Designing a nanobody against ferrous iron transport protein A

The nanobody covered a mixed surface of helix, strand and loop on ferrous iron transport protein A from Bacillota. The target's helices presented a hydrophobic patch of phenylalanine, leucine and methionine, a neighbouring strand offered backbone hydrogen bonds, and polar and charged side chains lay alongside.

Target sequence: MHHADTVTPENCHTHSAGGPRVPLSFVRAGKEATVQSVSGKDETKRFLGSLGLVEGAHVCVISEMNGDVIVKVKGTRVAISKSMARRVMTV

Starting nanobody: DVQLVESGGGVVQPGGSLRLSCVASGYTLGLFIMGWYRQAPGKEREKVAHIDGFGDTDYADSAKGRFTISRDESKNTVYLQMNSLRPEDTAAYYCRALHMLRAPFYWGQGTLVTVSS

The two are predicted to dock like this:
């Protein structure tokens, strides 16, 4: 149970269109991003898509845990490894 | 119900090697980011190594070049090969499973590693 990170999923900061395109791994806790694309082989894209990480999805970064990123997508918490987060481009 | 059982700990001299095993039951490894953590007396639990469902790994600086995390899907087991062990590696070692959906955490009970002359 982590109490030190009190960033709540419903209070992510929204960005206007026109921000820089960055991998999800660069999005700081408390920030919302929109998935632009997912790189990699078809099986990787299908797997990440099954977690809700598809083009156009709104993603709220809740916390970073020892290199892994915990995000909220479609109201559900999803854990993304450091490697997987680099494959998700966001704006 | 997810259960993780570590084994392979013991007493070893500096420079020695140990291979830790974490056998998982109640699930398959593919939806989990698996990890090894350690806790020395009086210290906080710290990351040693992670491995995800695609086999991609991430290591703490203290482990790079000496430790290797791997997985064997047929045995539902995650390994930590520890080489060139040092006294500062003495700790309880824990297996952690982080489910990618909803992100629940599961811990094993730990296996003790003692590195002493």
């Amino acid at each position: 149970m982590h109490h030190a990170d009190t960033v709540t999923p419903e209070n992510c900061h929204t960005h206007s269109a026109g921000g820089p395109r960055v991998p999800l791994s660069f999005v700081r806790a408390g920030k919302e991003a929109t998935v632009q694309s997912v790189s990699g082989k078809d099986e990787t894209k299908r797997f990440l898509g099954s977690l809700g990480l598809v083009e156009g999805a709104h993603v709220c970064v809740i916390s970073e845990m020892n290199g892994d990123v915990i995000v909220k997508v479609k109201g559900t918490r999803v854990a993304i490894s450091k490697s997987m987060a680099r494959r998700v481009m966001t704006v | 119900d997810v259960q993780l059982v570590e084994s392979g700990g013991g007493v070893v001299q500096p420079g020695g090697s140990l291979r830790l095993s974490c056998v998982a039951s109640g699930y398959t490894l593919g939806l989990f980011i698996m990890g090894w953590y350690r806790q020395a007396p009086g210290k906080e639990r710290e990351k040693v190594a992670h491995i995800d469902g695609f086999g991609d790994t991430d290591y703490a600086d203290s482990a790079k070049g000496r430790f290797t995390i791997s997985r064997d899907e047929s045995k539902n087991t995650v390994y930590l090969q520890m080489n060139s062990l040092r006294p500062e590696d003495t700790a309880a070692y824990y297996c952690r499973a982080l489910h990618m959906l909803r992100a629940p955490f599961y811990w094993g009970q730990g296996t003790l590693v003692t590195v002493s002359s």

Every structure and every change in binding described here was computed, and none was checked by experiment. Residues were numbered sequentially along each chain, without an antibody numbering scheme. Each candidate carried one substitution in the nanobody and was compared with the parent sequence, meaning the best design up to that point.

In the starting model, nanobody residues Leu31, Phe54 and Met100, one from each CDR loop, converged on target Phe47. The CDR3 backbone hydrogen bonded to target Arg77 and Ala79. The nanobody's His50 and Arg96 engaged target Asp68, while its Asp52 and Asp56 hydrogen bonded to target Ser81 and Ser83, respectively.

The first candidate had methionine in place of Arg102 in CDR3, and predicted affinity fell. Arg102 had shared a backbone hydrogen bond with target Arg77, which the methionine only grazed. Nanobody Leu31 also lost its packing against target Phe47, as did nanobody Phe54 against target Thr44. Since methionine has the same backbone groups as arginine, the side chain probably acted indirectly, by altering how the loop sat.

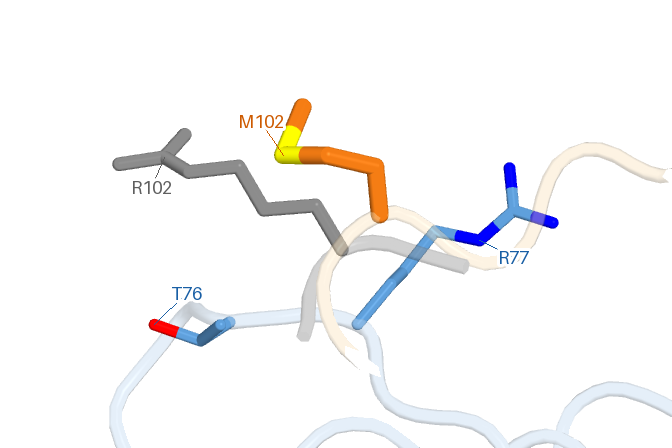
Methionine (orange) in place of the nanobody's Arg102 (gray), with target Thr76 and Arg77 in blue. Here and below, any dashes link polar atoms that lie close in one sampled model; only those that persist from model to model count as bonds in the text.

Glutamate in place of Asp58 in CDR2 was predicted to be strongly deleterious. Aspartate had made only glancing contact with target Asn66 and Lys82, yet the variant could not be placed reliably on the target. The substitution kept the charge and added just one methylene group, and the sparse contacts did not explain so large an effect.

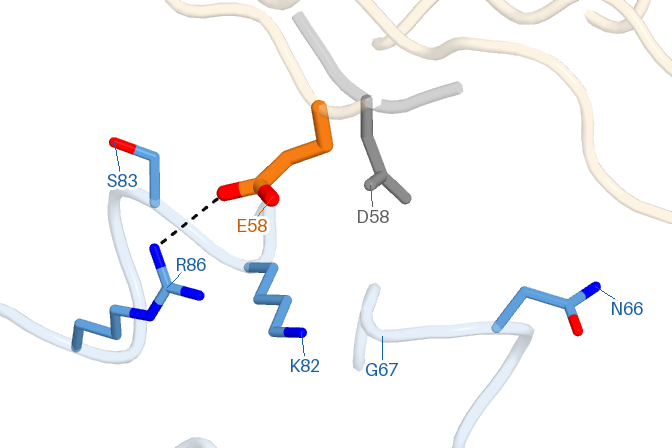
Glutamate in place of Asp58, with target Asn66, Lys82, Ser83 and Arg86.

Phenylalanine in place of Leu101 in CDR3 gave a much poorer predicted binder. Leucine had rested against target Leu51, whereas the variant had no dependable binding geometry. Both side chains are hydrophobic, so the size or flat shape of the ring was the likelier difficulty.

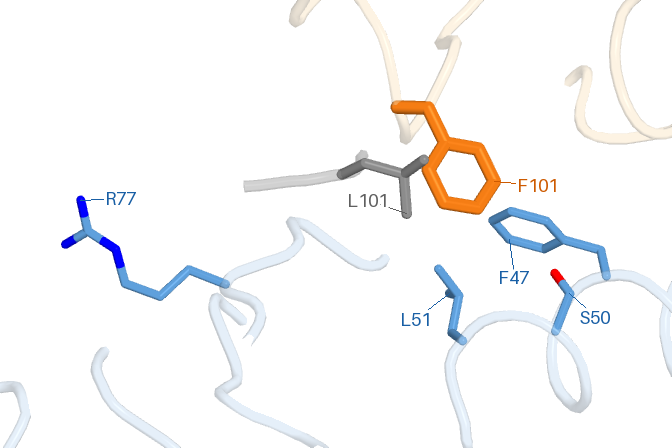
Phenylalanine in place of Leu101, with target Phe47, Ser50, Leu51 and Arg77.

Alanine in place of Gly30 in CDR1 was predicted to be neutral. Neither residue made lasting contact with the target, so the added methyl group presumably had little to gain or disturb. The parent sequence kept its glycine.

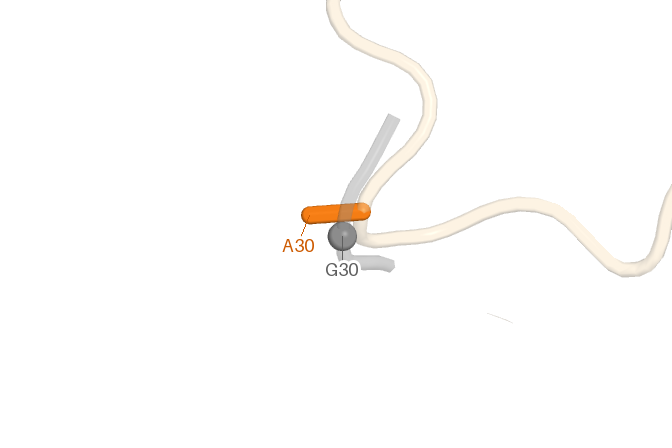
Alanine in place of Gly30, with no target residue near enough to be drawn.

With alanine in place of Met100 in CDR3, predicted affinity fell sharply. Methionine had lain against target Phe47 and Met84 while its backbone hydrogen bonded to that of target Ala79. The variant yielded no convincing complex. Alanine could in principle make the same backbone bond, which suggested that the long, flexible hydrophobic side chain was what had been missed.

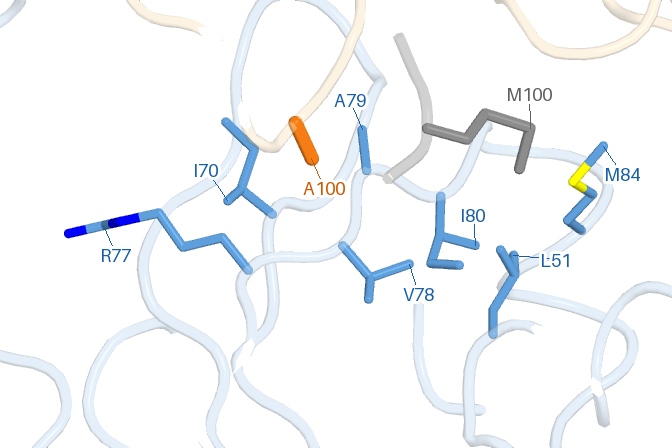
Alanine in place of Met100, overlaid on the parent's pose, with target Leu51, Ala79, Ile80 and Met84.

Tryptophan in place of Phe54 in CDR2 had a large negative predicted effect. Phenylalanine had nestled against target Thr44, Phe47 and Met84, but with tryptophan the nanobody's position became uncertain. The double ring may have been too bulky for this space between helices.

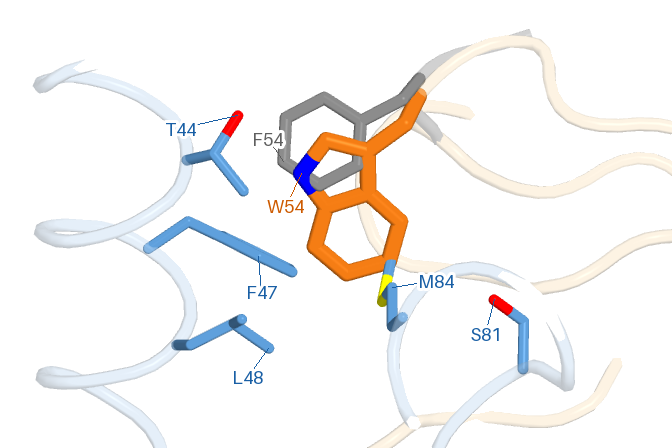
Tryptophan in place of Phe54, overlaid on the parent's pose, with target Thr44, Phe47 and Met84.

The candidate with leucine in place of His50 in CDR2 was far inferior by the score. Histidine had hydrogen bonded to target Asp68, and no reliable complex emerged for the variant. A leucine side chain cannot make that bond, and would probably have left the carboxylate facing hydrocarbon.

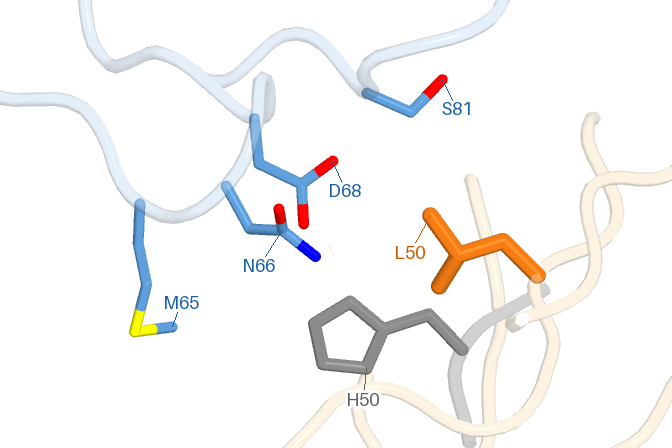
Leucine in place of His50, with target Met65, Asn66, Asp68 and Ser81.

Glutamine in place of Leu101 in CDR3 lowered predicted affinity greatly. The parent's contact with target Leu51 had been hydrophobic, and the variant lacked a well-defined bound arrangement. Taken with the phenylalanine result, this suggested that the site suited a moderately sized aliphatic group better than an amide or a ring.

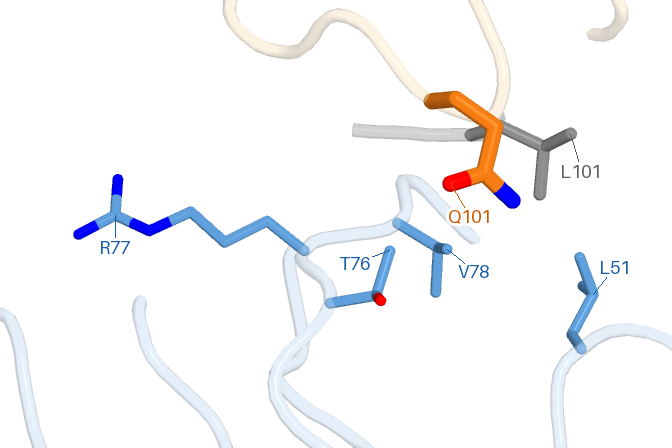
Glutamine in place of Leu101, with target Leu51, Thr76, Arg77 and Val78.

Serine in place of Leu31 in CDR1 was predicted to be highly deleterious. Leucine had leaned on target Phe47, while the serine variant could not be positioned with confidence. A short, polar side chain was probably inadequate cover for the aromatic ring.

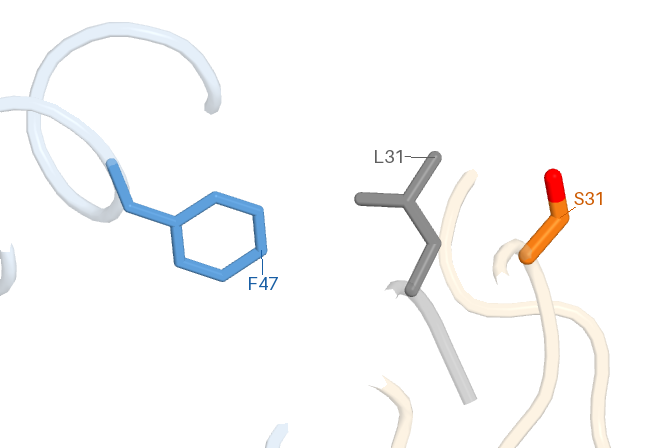
Serine in place of Leu31, with target Phe47.

With leucine in place of Phe54 in CDR2, predicted affinity rose. Leucine touched the same target residues as phenylalanine had, Thr44, Phe47 and Met84, so no new partner accounted for the gain. Given the tryptophan result, a reasonable inference was that a smaller hydrophobic group fitted more comfortably. This candidate became the parent sequence.

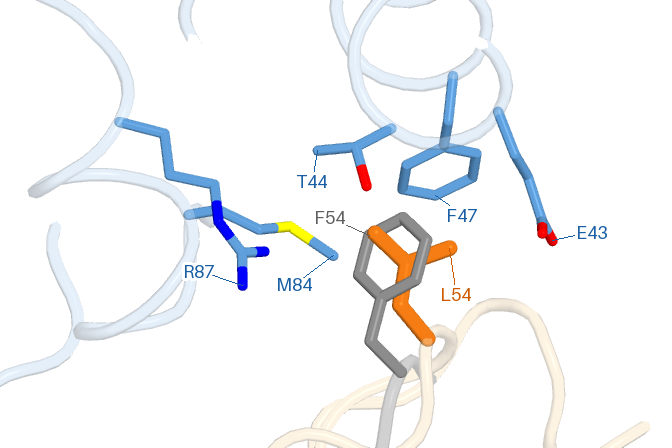
Leucine in place of Phe54, with target Glu43, Thr44, Phe47, Met84 and Arg87.

Alanine in place of Met100, now on the Leu54 parent, produced a far poorer predicted binder. Methionine had retained its packing with target Phe47 and Met84 and its backbone bond to target Ala79, and trimming it again left the complex undefined. The change in CDR2 had apparently not reduced the need for this CDR3 side chain.

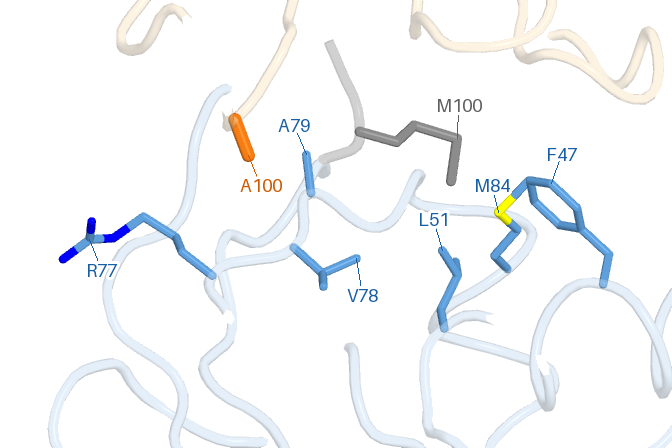
Alanine in place of Met100, overlaid on the parent's pose, with target Phe47, Leu51, Ala79 and Met84.

For phenylalanine in place of Leu101 on this parent, the predicted effect was strongly negative. Here leucine had merely brushed target Leu51 and Arg77, yet the variant gave no trustworthy model of binding. With so little contact to lose, the cost more plausibly lay in accommodating the ring.

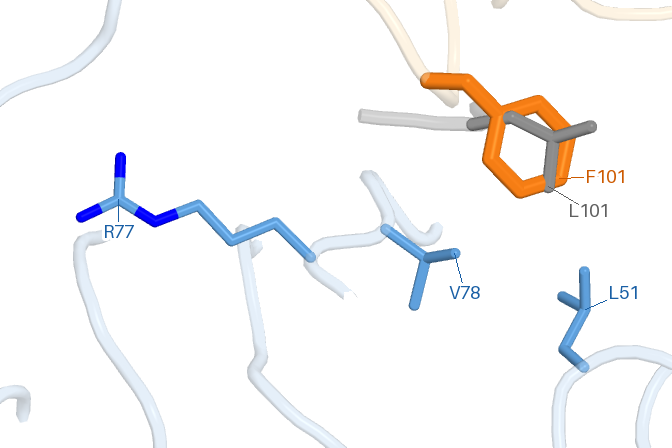
Phenylalanine in place of Leu101, with target Leu51, Arg77 and Val78.

Aspartate in place of Leu54 in CDR2 sent predicted affinity steeply down. Leucine had sat against target Thr44, Phe47 and Met84, whereas the variant found no clear placement. The two side chains are broadly similar in shape, so the likely problem was stripping water from a charge in a largely nonpolar site.

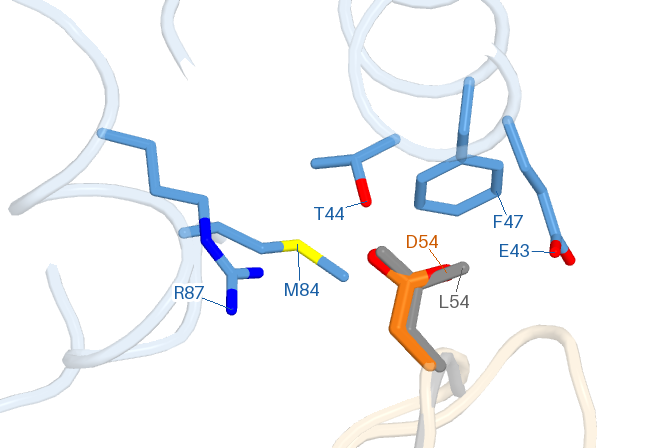
Aspartate in place of Leu54, overlaid on the parent's pose, with target Glu43, Thr44, Phe47 and Met84.

Asparagine in place of Arg102 in CDR3 was greatly inferior by the score. The parent had the backbone bond to target Arg77, but the variant's model was too uncertain to interpret. Both replacements tried here had been unfavorable, hinting that arginine helped hold the loop against the strand, although the contacts did not show how.

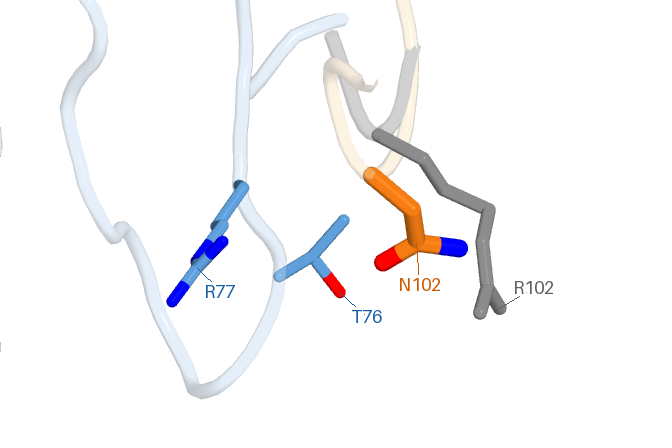
Asparagine in place of Arg102, with target Thr76 and Arg77.

Tryptophan in place of Asp58 in CDR2 was predicted to be severely deleterious. In this parent, aspartate lay against target Lys82 and formed a salt bridge with it. The variant had no credible bound structure. Lost charge and added bulk could both have contributed, and the earlier glutamate result suggested that charge alone was insufficient.

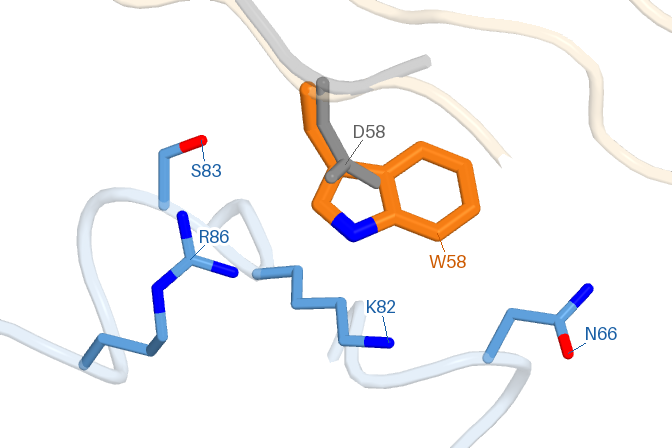
Tryptophan in place of Asp58, with target Asn66, Lys82, Ser83 and Arg86.

Proline in place of Gly53 in CDR2 was predicted to be strongly beneficial. Glycine had scarcely reached target Met84, whereas the proline ring pressed against target Phe47. Elsewhere, nanobody His50 gained packing with target Asn66, and nanobody Asp58 lost its packing with target Lys82 but kept the salt bridge. Proline probably extended the hydrophobic cover of the helical patch, and its restricted backbone may also have steadied the loop. The new parent sequence carried both Pro53 and Leu54.

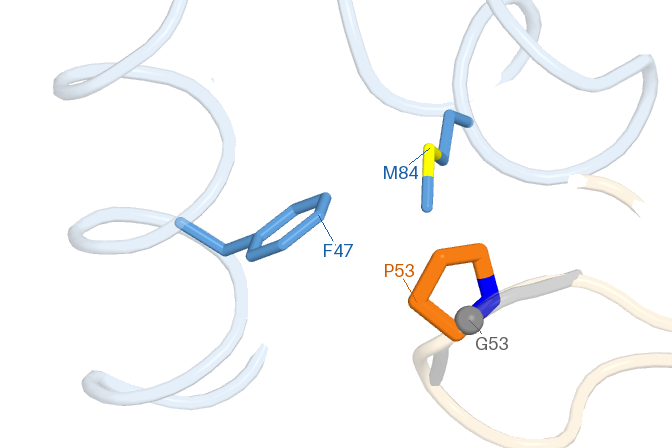
Proline in place of Gly53, with target Phe47 and Met84.

With asparagine in place of Asp58 in CDR2, predicted affinity fell a long way. The salt bridge to target Lys82 gave way to a faint contact with target Ser83. Nanobody Ile33 lost its packing against target Asp68 and Ala79, and the nanobody's framework Tyr37 lost a hydrogen bond to target Asn66, although nanobody Met100 gained packing with target Ala79. Asparagine preserves aspartate's size without its charge, and glutamate had done the reverse, so the position appeared to need both.

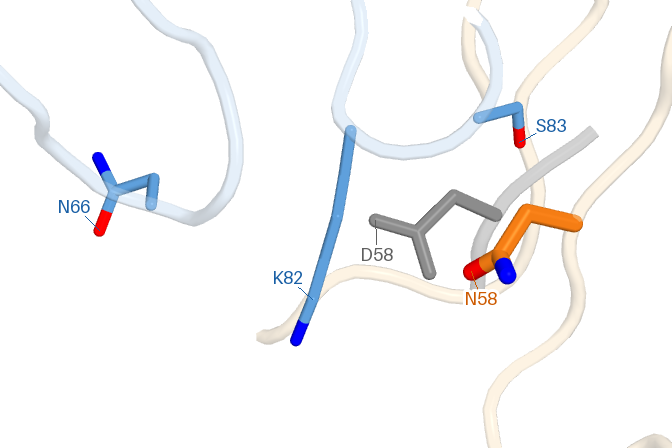
Asparagine in place of Asp58, with target Asn66, Lys82 and Ser83.

Glutamate in place of Pro53 in CDR2 made a much poorer predicted binder. Proline had contacted target Phe47, and without it no settled binding arrangement was found. Glutamate would have freed the backbone and brought a charge to the hydrophobic patch, either of which might explain the loss.

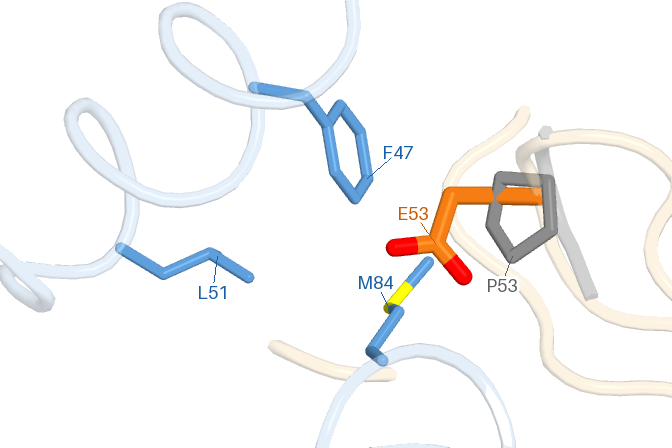
Glutamate in place of Pro53, overlaid on the parent's pose, with target Phe47, Leu51 and Met84.

Phenylalanine in place of Leu101, on the parent with Pro53 and Leu54, had a large negative predicted effect. Leucine had only skimmed target Leu51 and Arg77, while the ring made fuller contact with target Leu51 and Val78. However, nanobody Arg102 lost its backbone bond to target Arg77, and nanobody Ile33 and Ala103 lost their packing with target Ala79 and Ile70, respectively. The ring seemed to gain local contact at the price of pulling CDR3 away from the target strand.

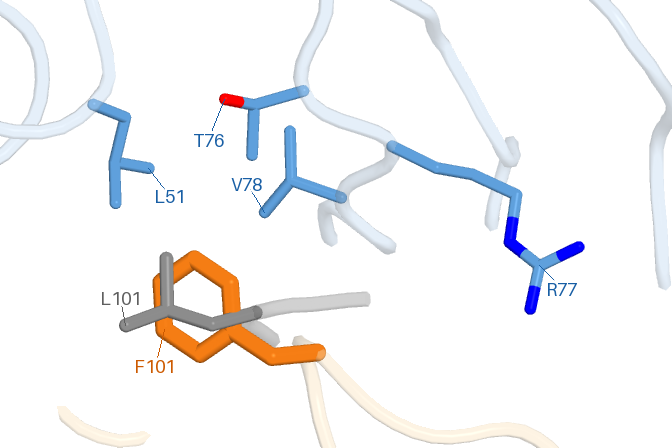
Phenylalanine in place of Leu101, with target Leu51, Thr76, Arg77 and Val78.

The best design overall had proline in place of Gly53 and leucine in place of Phe54. It was a far better predicted binder than the starting nanobody, and its interface was modelled with confidence.

Final nanobody: DVQLVESGGGVVQPGGSLRLSCVASGYTLGLFIMGWYRQAPGKEREKVAHIDPLGDTDYADSAKGRFTISRDESKNTVYLQMNSLRPEDTAAYYCRALHMLRAPFYWGQGTLVTVSS

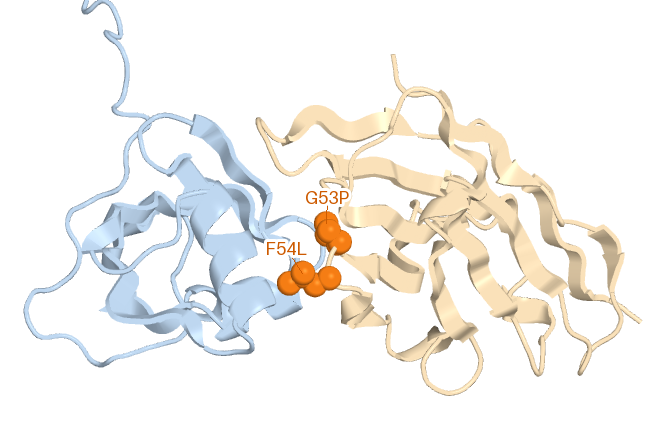
The final complex, with the target in pale blue, the nanobody in pale orange, and the substituted Pro53 and Leu54 side chains as orange spheres.

Taken together, the predictions favored closely fitted hydrophobic cover for the patch around target Phe47 and Met84, supplied by the nanobody's Leu31, rigid Pro53, compact Leu54 and long Met100. They also favored a CDR3 backbone paired with target Arg77 and Ala79, with leucine at nanobody position 101 and arginine at 102.

Around this core, the preferred design matched polar groups to specific partners. The nanobody's His50 hydrogen bonded to target Asp68, and its short, negatively charged Asp58 paired with target Lys82. Nanobody Tyr37, Lys47, Asp52, Asp56 and Arg96 added polar contacts, and its Ile33, Leu98 and Ala103 lay against the target strands, though none of these was varied.

In the nanobody, the predictions argued against negative charge at positions 53 and 54, small side chains at 31 and 100, aromatic bulk at 54 and 101, an amide at 101, and a nonpolar residue at 50. They favored added hydrophobic contact only where the surrounding hydrogen bonds and salt bridges survived it.